# Fitting an antibody to a DUF397 domain-containing protein

This site on a DUF397 domain-containing protein poses a mixed chemical problem. Hydrophobic side chains lie beside charged ones and a loop with exposed backbone, so a binder must cover oily surface while compensating the polar groups it takes away from water.

Target sequence: MTNPDLTHAQWRKASLSESAQGCVEVAFLSGSLVAVRDSKVPLKPAHIYPVAAWTVFQDHLRGVVPAAESRITVTITDTSVLLSDRAGTVEPHSYTHREWLFFLDGVLKREPQLCSAA

Starting antibody Fv: VH: EVQLLESGGGLVQPGGSLRLSCAASGFTFSDHLDSWVRQAPGKGLEWVSSIYSGSGRTYYADSVKGRFTISRDNSKNTLYLQMNSLRAEDTAVYYCAREPEPRSLGEPFKHVWGQGTTVTVSS VL: QAVLTQPASLSASPGASASLTCTLRSGISVSEDFIYWYQQKPGSPPQYLLRYFSYLLKQQGSGVPSRFSGSKDASANAGILLISGLQSEDEADYYCMILHLKGRVFGGGTKLTVL

Predicted starting complex, target first:
Amino acid sequence: MTNPDLTHAQWRKASLSESAQGCVEVAFLSGSLVAVRDSKVPLKPAHIYPVAAWTVFQDHLRGVVPAAESRITVTITDTSVLLSDRAGTVEPHSYTHREWLFFLDGVLKREPQLCSAA
Amino acid sequence: EVQLLESGGGLVQPGGSLRLSCAASGFTFSDHLDSWVRQAPGKGLEWVSSIYSGSGRTYYADSVKGRFTISRDNSKNTLYLQMNSLRAEDTAVYYCAREPEPRSLGEPFKHVWGQGTTVTVSS
Amino acid sequence: QAVLTQPASLSASPGASASLTCTLRSGISVSEDFIYWYQQKPGSPPQYLLRYFSYLLKQQGSGVPSRFSGSKDASANAGILLISGLQSEDEADYYCMILHLKGRVFGGGTKLTVL
């Protein structure tokens, strides 16, 4: 399967993102995969990662592991935050600073909707 | 308020063993990282080992891998460092430290360090 | 080459600012990881001051005055601890630390003297 079908994906976001116009959205898929998208541009391809890689990335943002262990990279500019993969194989998602801060709040709180399903 | 108290230091011959303890008192609501950090006389800080309360994953400095083992006893709220095959360069004050994970971006970065226990490795 | 390099000493006057640098070895980028800062006064254990990833992801230590702040200088590949409005009690050793492939690595420390 080269492209997972996202037609019925259940997109989730950080609790603070509930009232936002755009946000980081994630969907947990079969085969222990996660899709990551920018809710502002739903027609752009989502980034697809193993759930384990998503967990490592969140641990990196929490300061538990160094960047070199994460396949998912973040670049902060004066106006935006770019989410990409370390291999450079995807078009980066671009978030505003506010959208990113709401996502980070959810990561630090360990909100269950940002983690693999129970 | 969390307090940490190290014990088990002393004088030991090269090749010997010691077990350090770090008793925690007080309360931590969140997952946390417990560490051993040492400081040789007149020298800087050197990280030795860490253990994460959530996963139990352990980490070791290259200088101690295979000789030292970090562990926890959650029922006693106590951190341990088993030190084997001790060398003169292991002589230091050994501190334990606890860093609770922040629960939000606005939460202050909290941590606590013990007062240290001295290990001297000498013939 | 050491993973982290700090100047051995720095002097500054009361009321002035001190800028303490922590330079990462070539091949390790300052922009990708947290820089942790610690203070140690003579005869005392170290204390966490703060950690800094970016202005969007940073945490001040509990009880650490706001005159202590972190930043990064990407062109120098360095983390920076800025201490403004220096006071005599700021005289101490200051250590930086990063997570690195082998765990955690401290810099050699900077002795700050307030004269």

Nothing here is measured: structures and outcomes alike are computed. Binder residues are marked HC (heavy chain) or LC (light chain), and unmarked residues belong to the target. Numbering runs sequentially along each chain, with no antibody scheme.

## The light chain around target H60 and the adjoining loop

Does LC Y36T + LC H100S give the target a stronger partner than the starting design?

Yes, a stronger partner is predicted, and it becomes the running best. LC Y36 hydrogen-bonds to the backbone of G63, whereas threonine holds no steady contact. In CDR-L3, serine grazes P66 where histidine had no lasting contact, and neighboring LC L101 now rests on A68. That packing may outweigh the lost bond, but neither swap can be credited alone.

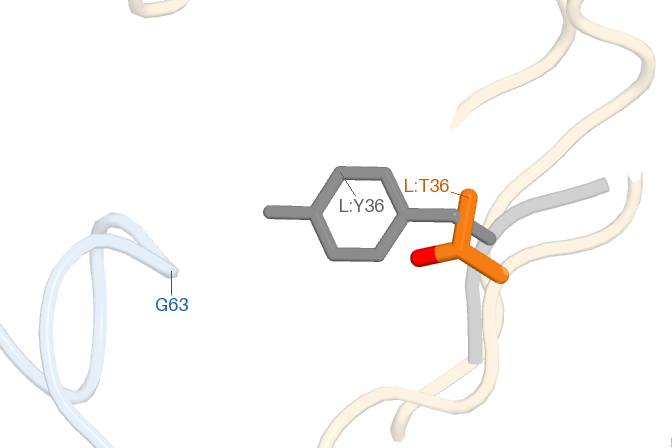
LC Y36T near target G63, with the old side chain gray, the new one orange and target residues blue. Throughout, dashed lines are the polar contacts of just the one model drawn; the text goes by what most predictions agree on, which may be fewer bonds.

Does LC D33I improve recognition of the target?

No, predicted recognition worsens greatly, and the swap is dropped. This CDR-L1 aspartate lies against P66 and A67 and hydrogen-bonds to the A67 backbone. Isoleucine's side chain cannot make that bond, a plausible cause, although the variant cannot be placed reliably enough to read its contacts.

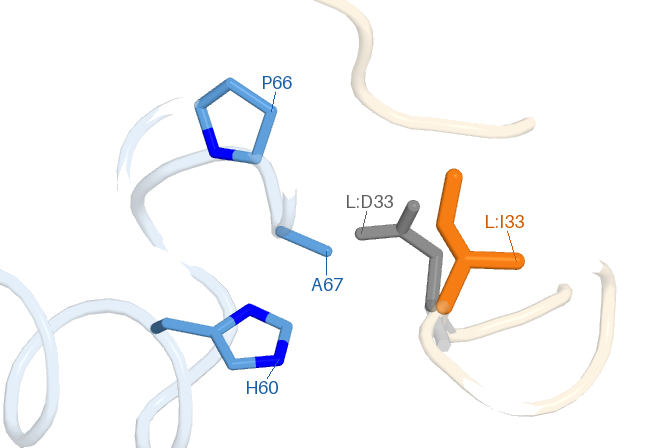
LC D33I with target H60, P66 and A67.

If LC F53Y goes into the binder, is the complex more or less stable?

More stable, by prediction, and the swap joins the running best. Phenylalanine at this CDR-L2 position touches V74. Tyrosine keeps that contact while also leaning on H60 and hydrogen-bonding to it. The added hydroxyl seems well suited to a spot where a polar histidine borders a hydrophobic strand.

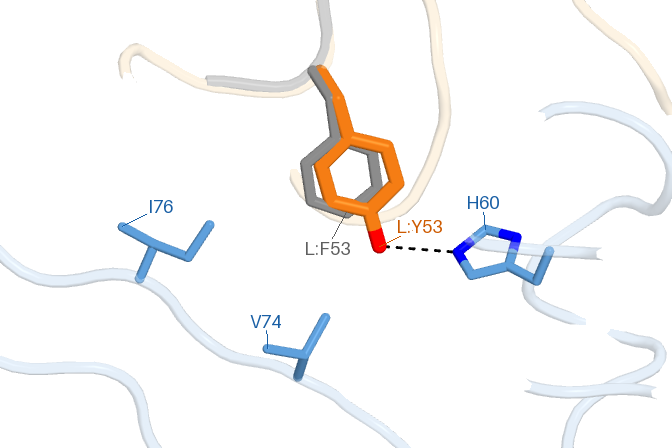
LC F53Y with target H60, V74 and I76.

## CDR-H3 and the light-chain loops

What happens to binding with HC E101L + LC S100Y?

Predicted binding is roughly unchanged, so the running best stands. HC E101, in CDR-H3, touches V64 and forms a salt bridge with R110, but also sits near the negative charge of D59. Leucine keeps only the V64 contact, so losing an attraction and a repulsion may balance out. LC Y100 skims P66 as serine does, while LC L101 leaves A68 and E69, which could also mask a gain.

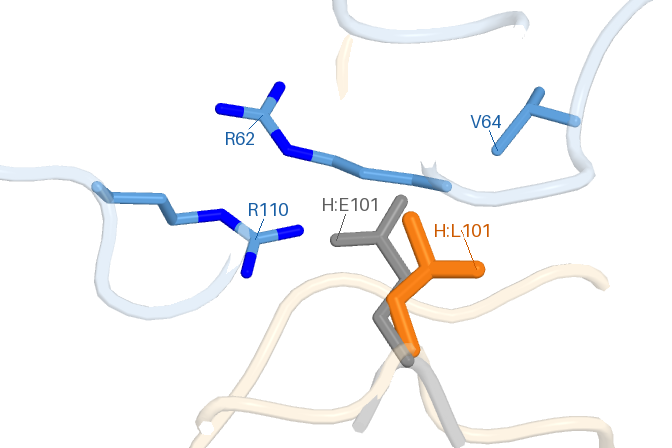
HC E101L with target R62, V64 and R110.

What outcome for binding would you anticipate from HC R103I + LC F34M?

A large predicted decline, and neither swap is kept. HC position 103 only brushes L108 and K109 with either residue. LC F34, however, lies on L61 and G63, and methionine finds no stable hold. Nearby, LC E32 loses its backbone hydrogen bond with H60, and LC D33 loses its P66 contact and its bond to A67. The rigid ring may brace CDR-L1, though the heavy-chain swap could share the blame.

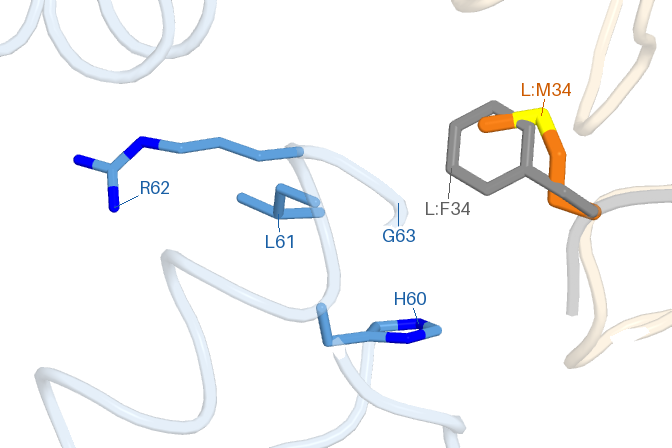
LC F34M with target H60, L61, R62 and G63.

Does LC D33H give the target a stronger partner than the running best?

No, a weaker one is predicted, and it is set aside. Histidine keeps none of the aspartate's contacts with P66 and A67. The backbone bond between LC E32 and H60 also goes, and LC Y53 slips off V74. Together with the isoleucine result, this suggests that the target loop favors a compact hydrogen-bond acceptor here.

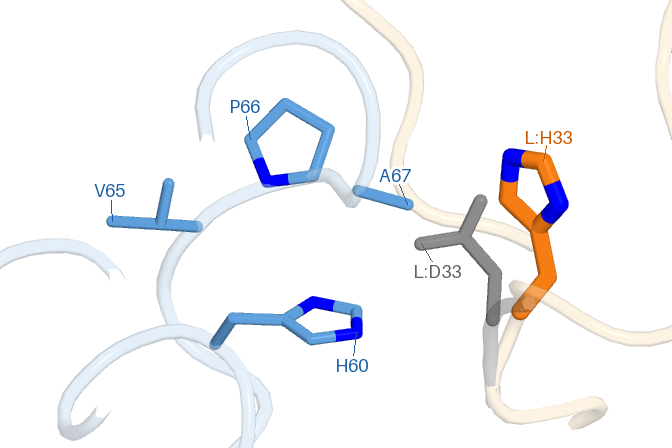
LC D33H with target H60, V65, P66 and A67.

Does HC R103V confer improved recognition?

No, computed recognition worsens, so arginine stays. Both side chains sit at the fringe of L108 and K109, and the contacts do not explain the difference.

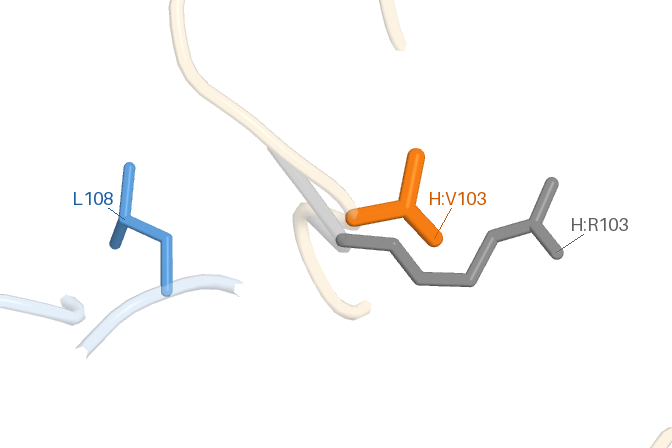
HC R103V near target L108.

With LC S54L + LC L99V, would the complex be more or less stable?

Far less stable in the prediction, and the pair is discarded. LC position 54 meets I76 either way. In CDR-L3, the shorter valine retains V65 and P66 but no longer reaches V64. LC D33 also stops packing against P66 and A67, and LC Y53 against H60. The heavy chain gains contacts with E69, R62 and K109, apparently too little to offset the light-chain losses. The two swaps' effects cannot be separated.

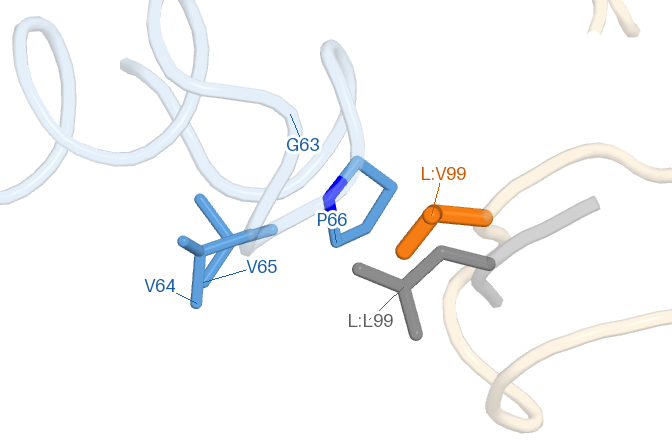
LC L99V with target G63, V64, V65 and P66.

What happens to binding if we go with LC Y53S?

Modelled binding gets weaker, and tyrosine is retained. Serine loses the hydrogen bond to H60 and the packing against H60 and V74, while LC D33 comes off P66. New CDR-H3 contacts with target L101, D105 and K109 do not compensate. A hydroxyl seems useful here only with a ring to carry it to the target.

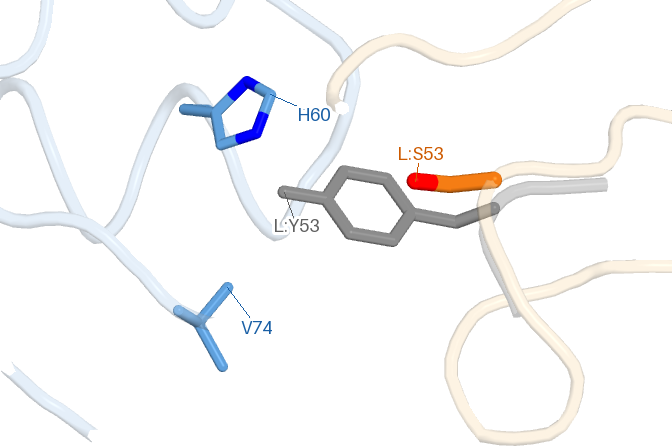
LC Y53S with target H60 and V74.

What would you expect of binding after HC E101V + LC S100T?

An improvement is predicted, and both swaps enter the running best. Valine gives up glutamate's salt bridge with R110, removes the like charge near D59 and nestles against R62 as well as V64. Threonine, like serine, hardly reaches P66. Elsewhere, HC R57 gains a salt bridge with E69, while HC Y52 loses its bond to R110 and LC L99 leaves V64. A beta-branched residue may fit HC position 101 better than leucine, but the accompanying light-chain swaps differ, so the credit is uncertain.

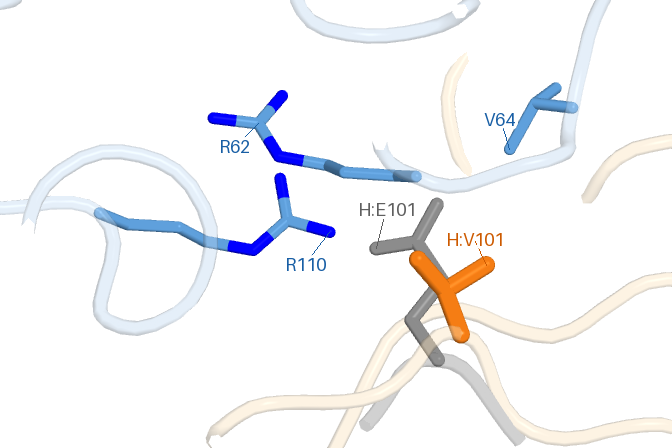
HC E101V with target R62, V64 and R110.

## The target's helices and the interface rim

Is a binder carrying LC L57W a stronger partner than the running best?

No, an equivalent one is predicted, and leucine stays. This CDR-L2 leucine sits against L61 and L104. Tryptophan covers L104 and L108 and hydrogen-bonds to the L61 backbone. HC Y52 regains its bond to R110, but HC V101 loses V64, so the extra bulk may simply trade one fit for another.

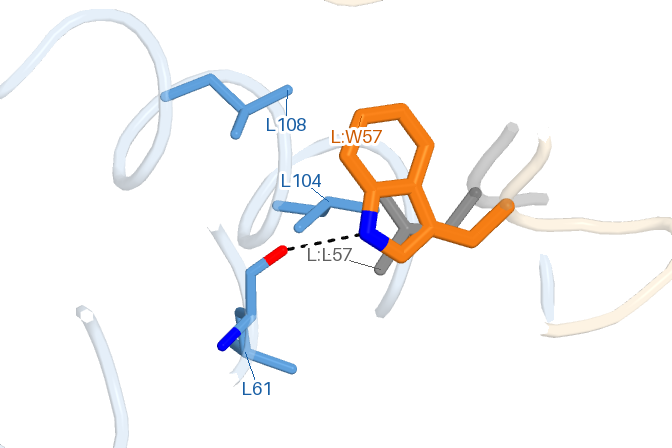
LC L57W with target L61, L104 and L108.

Does HC R57N improve recognition of the target?

No, predicted recognition is essentially unaffected, and the running best stands. Asparagine loses this CDR-H2 arginine's salt bridge with E69 and makes no steady contact of its own. The bridge probably contributes little, as is common when water competes for both charges.

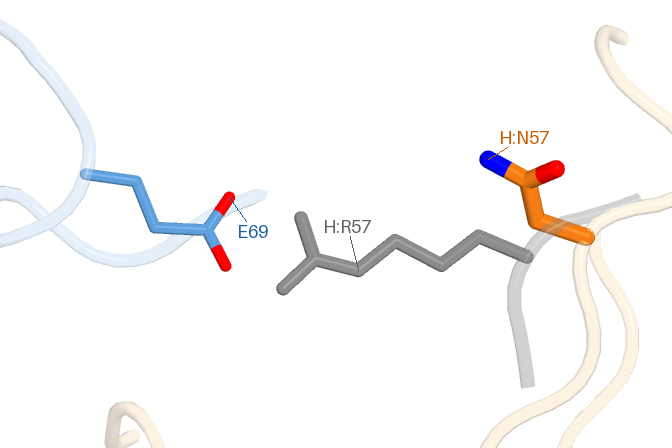
HC R57N near target E69.

If LC F34L + LC L57Y go into the binder, is the complex more or less stable?

It is computed to be much less stable, and neither swap is kept. LC L34 merely grazes G63, where phenylalanine covers both L61 and G63. LC D33 loses its packing and hydrogen bond with A67, and the HC R57 bridge to E69 breaks, although LC L99 recovers V64. LC Y57 bonds to the L61 backbone and covers L104 and L108, just as the tolerated tryptophan does. Suspicion therefore falls on the missing LC F34 ring, though that swap is not tested alone.

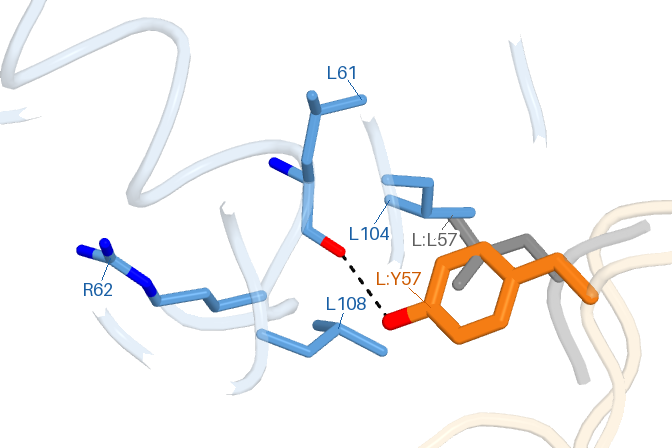
LC L57Y with target L61, R62, L104 and L108.

## The heavy chain around target K109 and R110

What happens to binding with HC S104F?

Very little is predicted to change, and serine remains. It barely reaches L108, whereas phenylalanine lies along K109. HC Y52 bonds to R110 and LC S54 meets I76, but HC V101 loses V64. Covering a flexible lysine at the end of a helix may offer little reward.

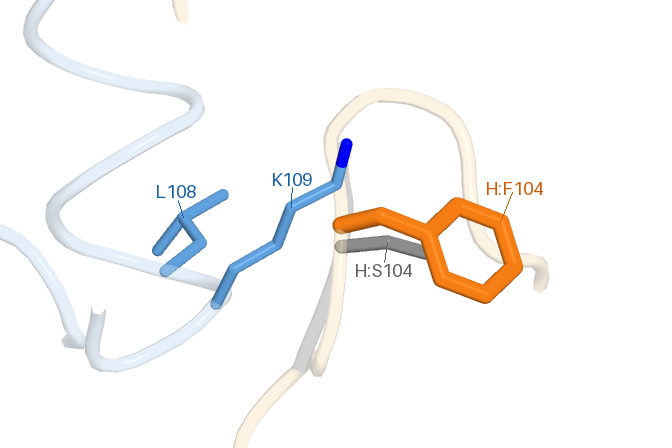
HC S104F with target L108 and K109.

If you tried HC D31Y, what outcome would you anticipate?

Essentially no change in predicted binding, so the swap is not carried forward. The CDR-H1 aspartate only skirts R110, while tyrosine rests against it. HC Y52 also bonds to R110, and LC L99 returns to V64. The contacts do not explain why these additions bring no benefit.

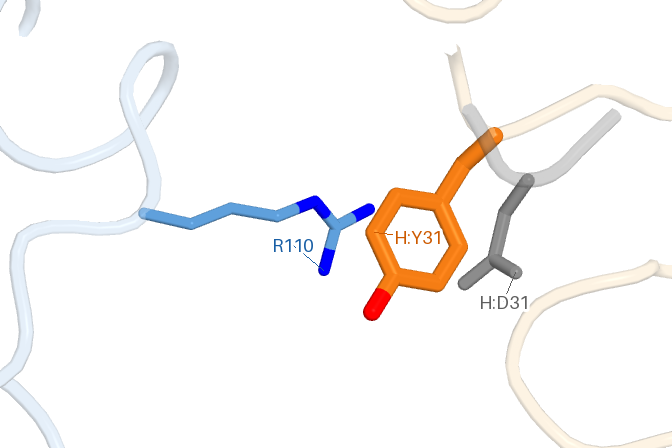
HC D31Y near target R110.

Does HC V101I give the target a stronger partner?

No, the two are predicted to be about equal, and valine stays. Both beta-branched side chains contact R62 and V64, and isoleucine's extra carbon appears to find nothing more to cover.

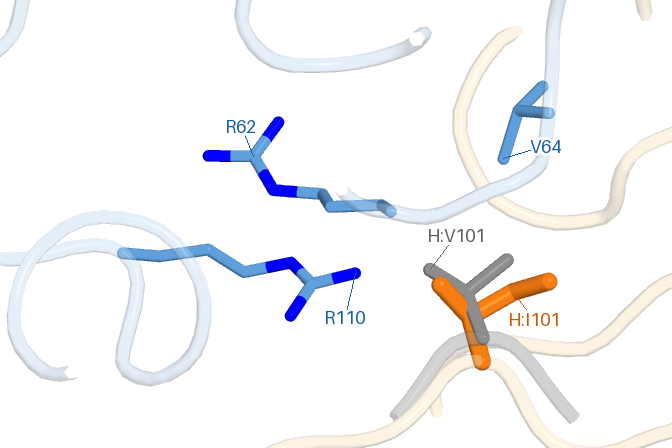
HC V101I with target R62, V64 and R110.

## The whole interface

The overall best design differs from the start by HC E101V + LC Y36T + LC F53Y + LC H100T, and is predicted to bind far better.

Its sequences: VH: EVQLLESGGGLVQPGGSLRLSCAASGFTFSDHLDSWVRQAPGKGLEWVSSIYSGSGRTYYADSVKGRFTISRDNSKNTLYLQMNSLRAEDTAVYYCAREPVPRSLGEPFKHVWGQGTTVTVSS VL: QAVLTQPASLSASPGASASLTCTLRSGISVSEDFITWYQQKPGSPPQYLLRYYSYLLKQQGSGVPSRFSGSKDASANAGILLISGLQSEDEADYYCMILTLKGRVFGGGTKLTVL

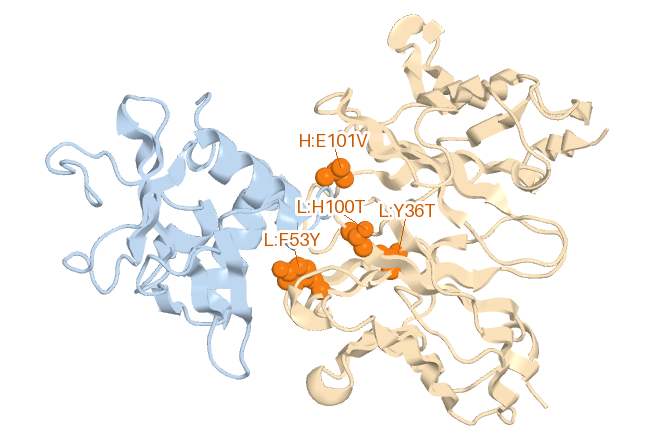
The final complex, with the target pale blue, the binder pale orange and side chains that differ from the start as orange spheres.

The predictions favor a binder that holds the target from H60 to A67 with its light chain. That means a compact acceptor at LC D33 for the A67 backbone, and a hydroxyl-bearing ring at LC Y53 for H60 and the strand residues V74 and I76. Paired swaps also suggest keeping an aromatic ring at LC F34, leucine's reach at LC L99 and a beta-branched hydrophobic residue at HC position 101. HC L105 and LC L57 supply hydrophobic cover around target L104, and HC R103 is preferred to valine for reasons the contacts leave open.

Larger aromatics at LC 57, HC 31 or HC 104 bring no predicted gain, and the salt bridges to E69 and R110 appear dispensable. Above all, the predictions favor avoiding swaps that pull CDR-L1 away from the target's backbone, even when they add contacts elsewhere.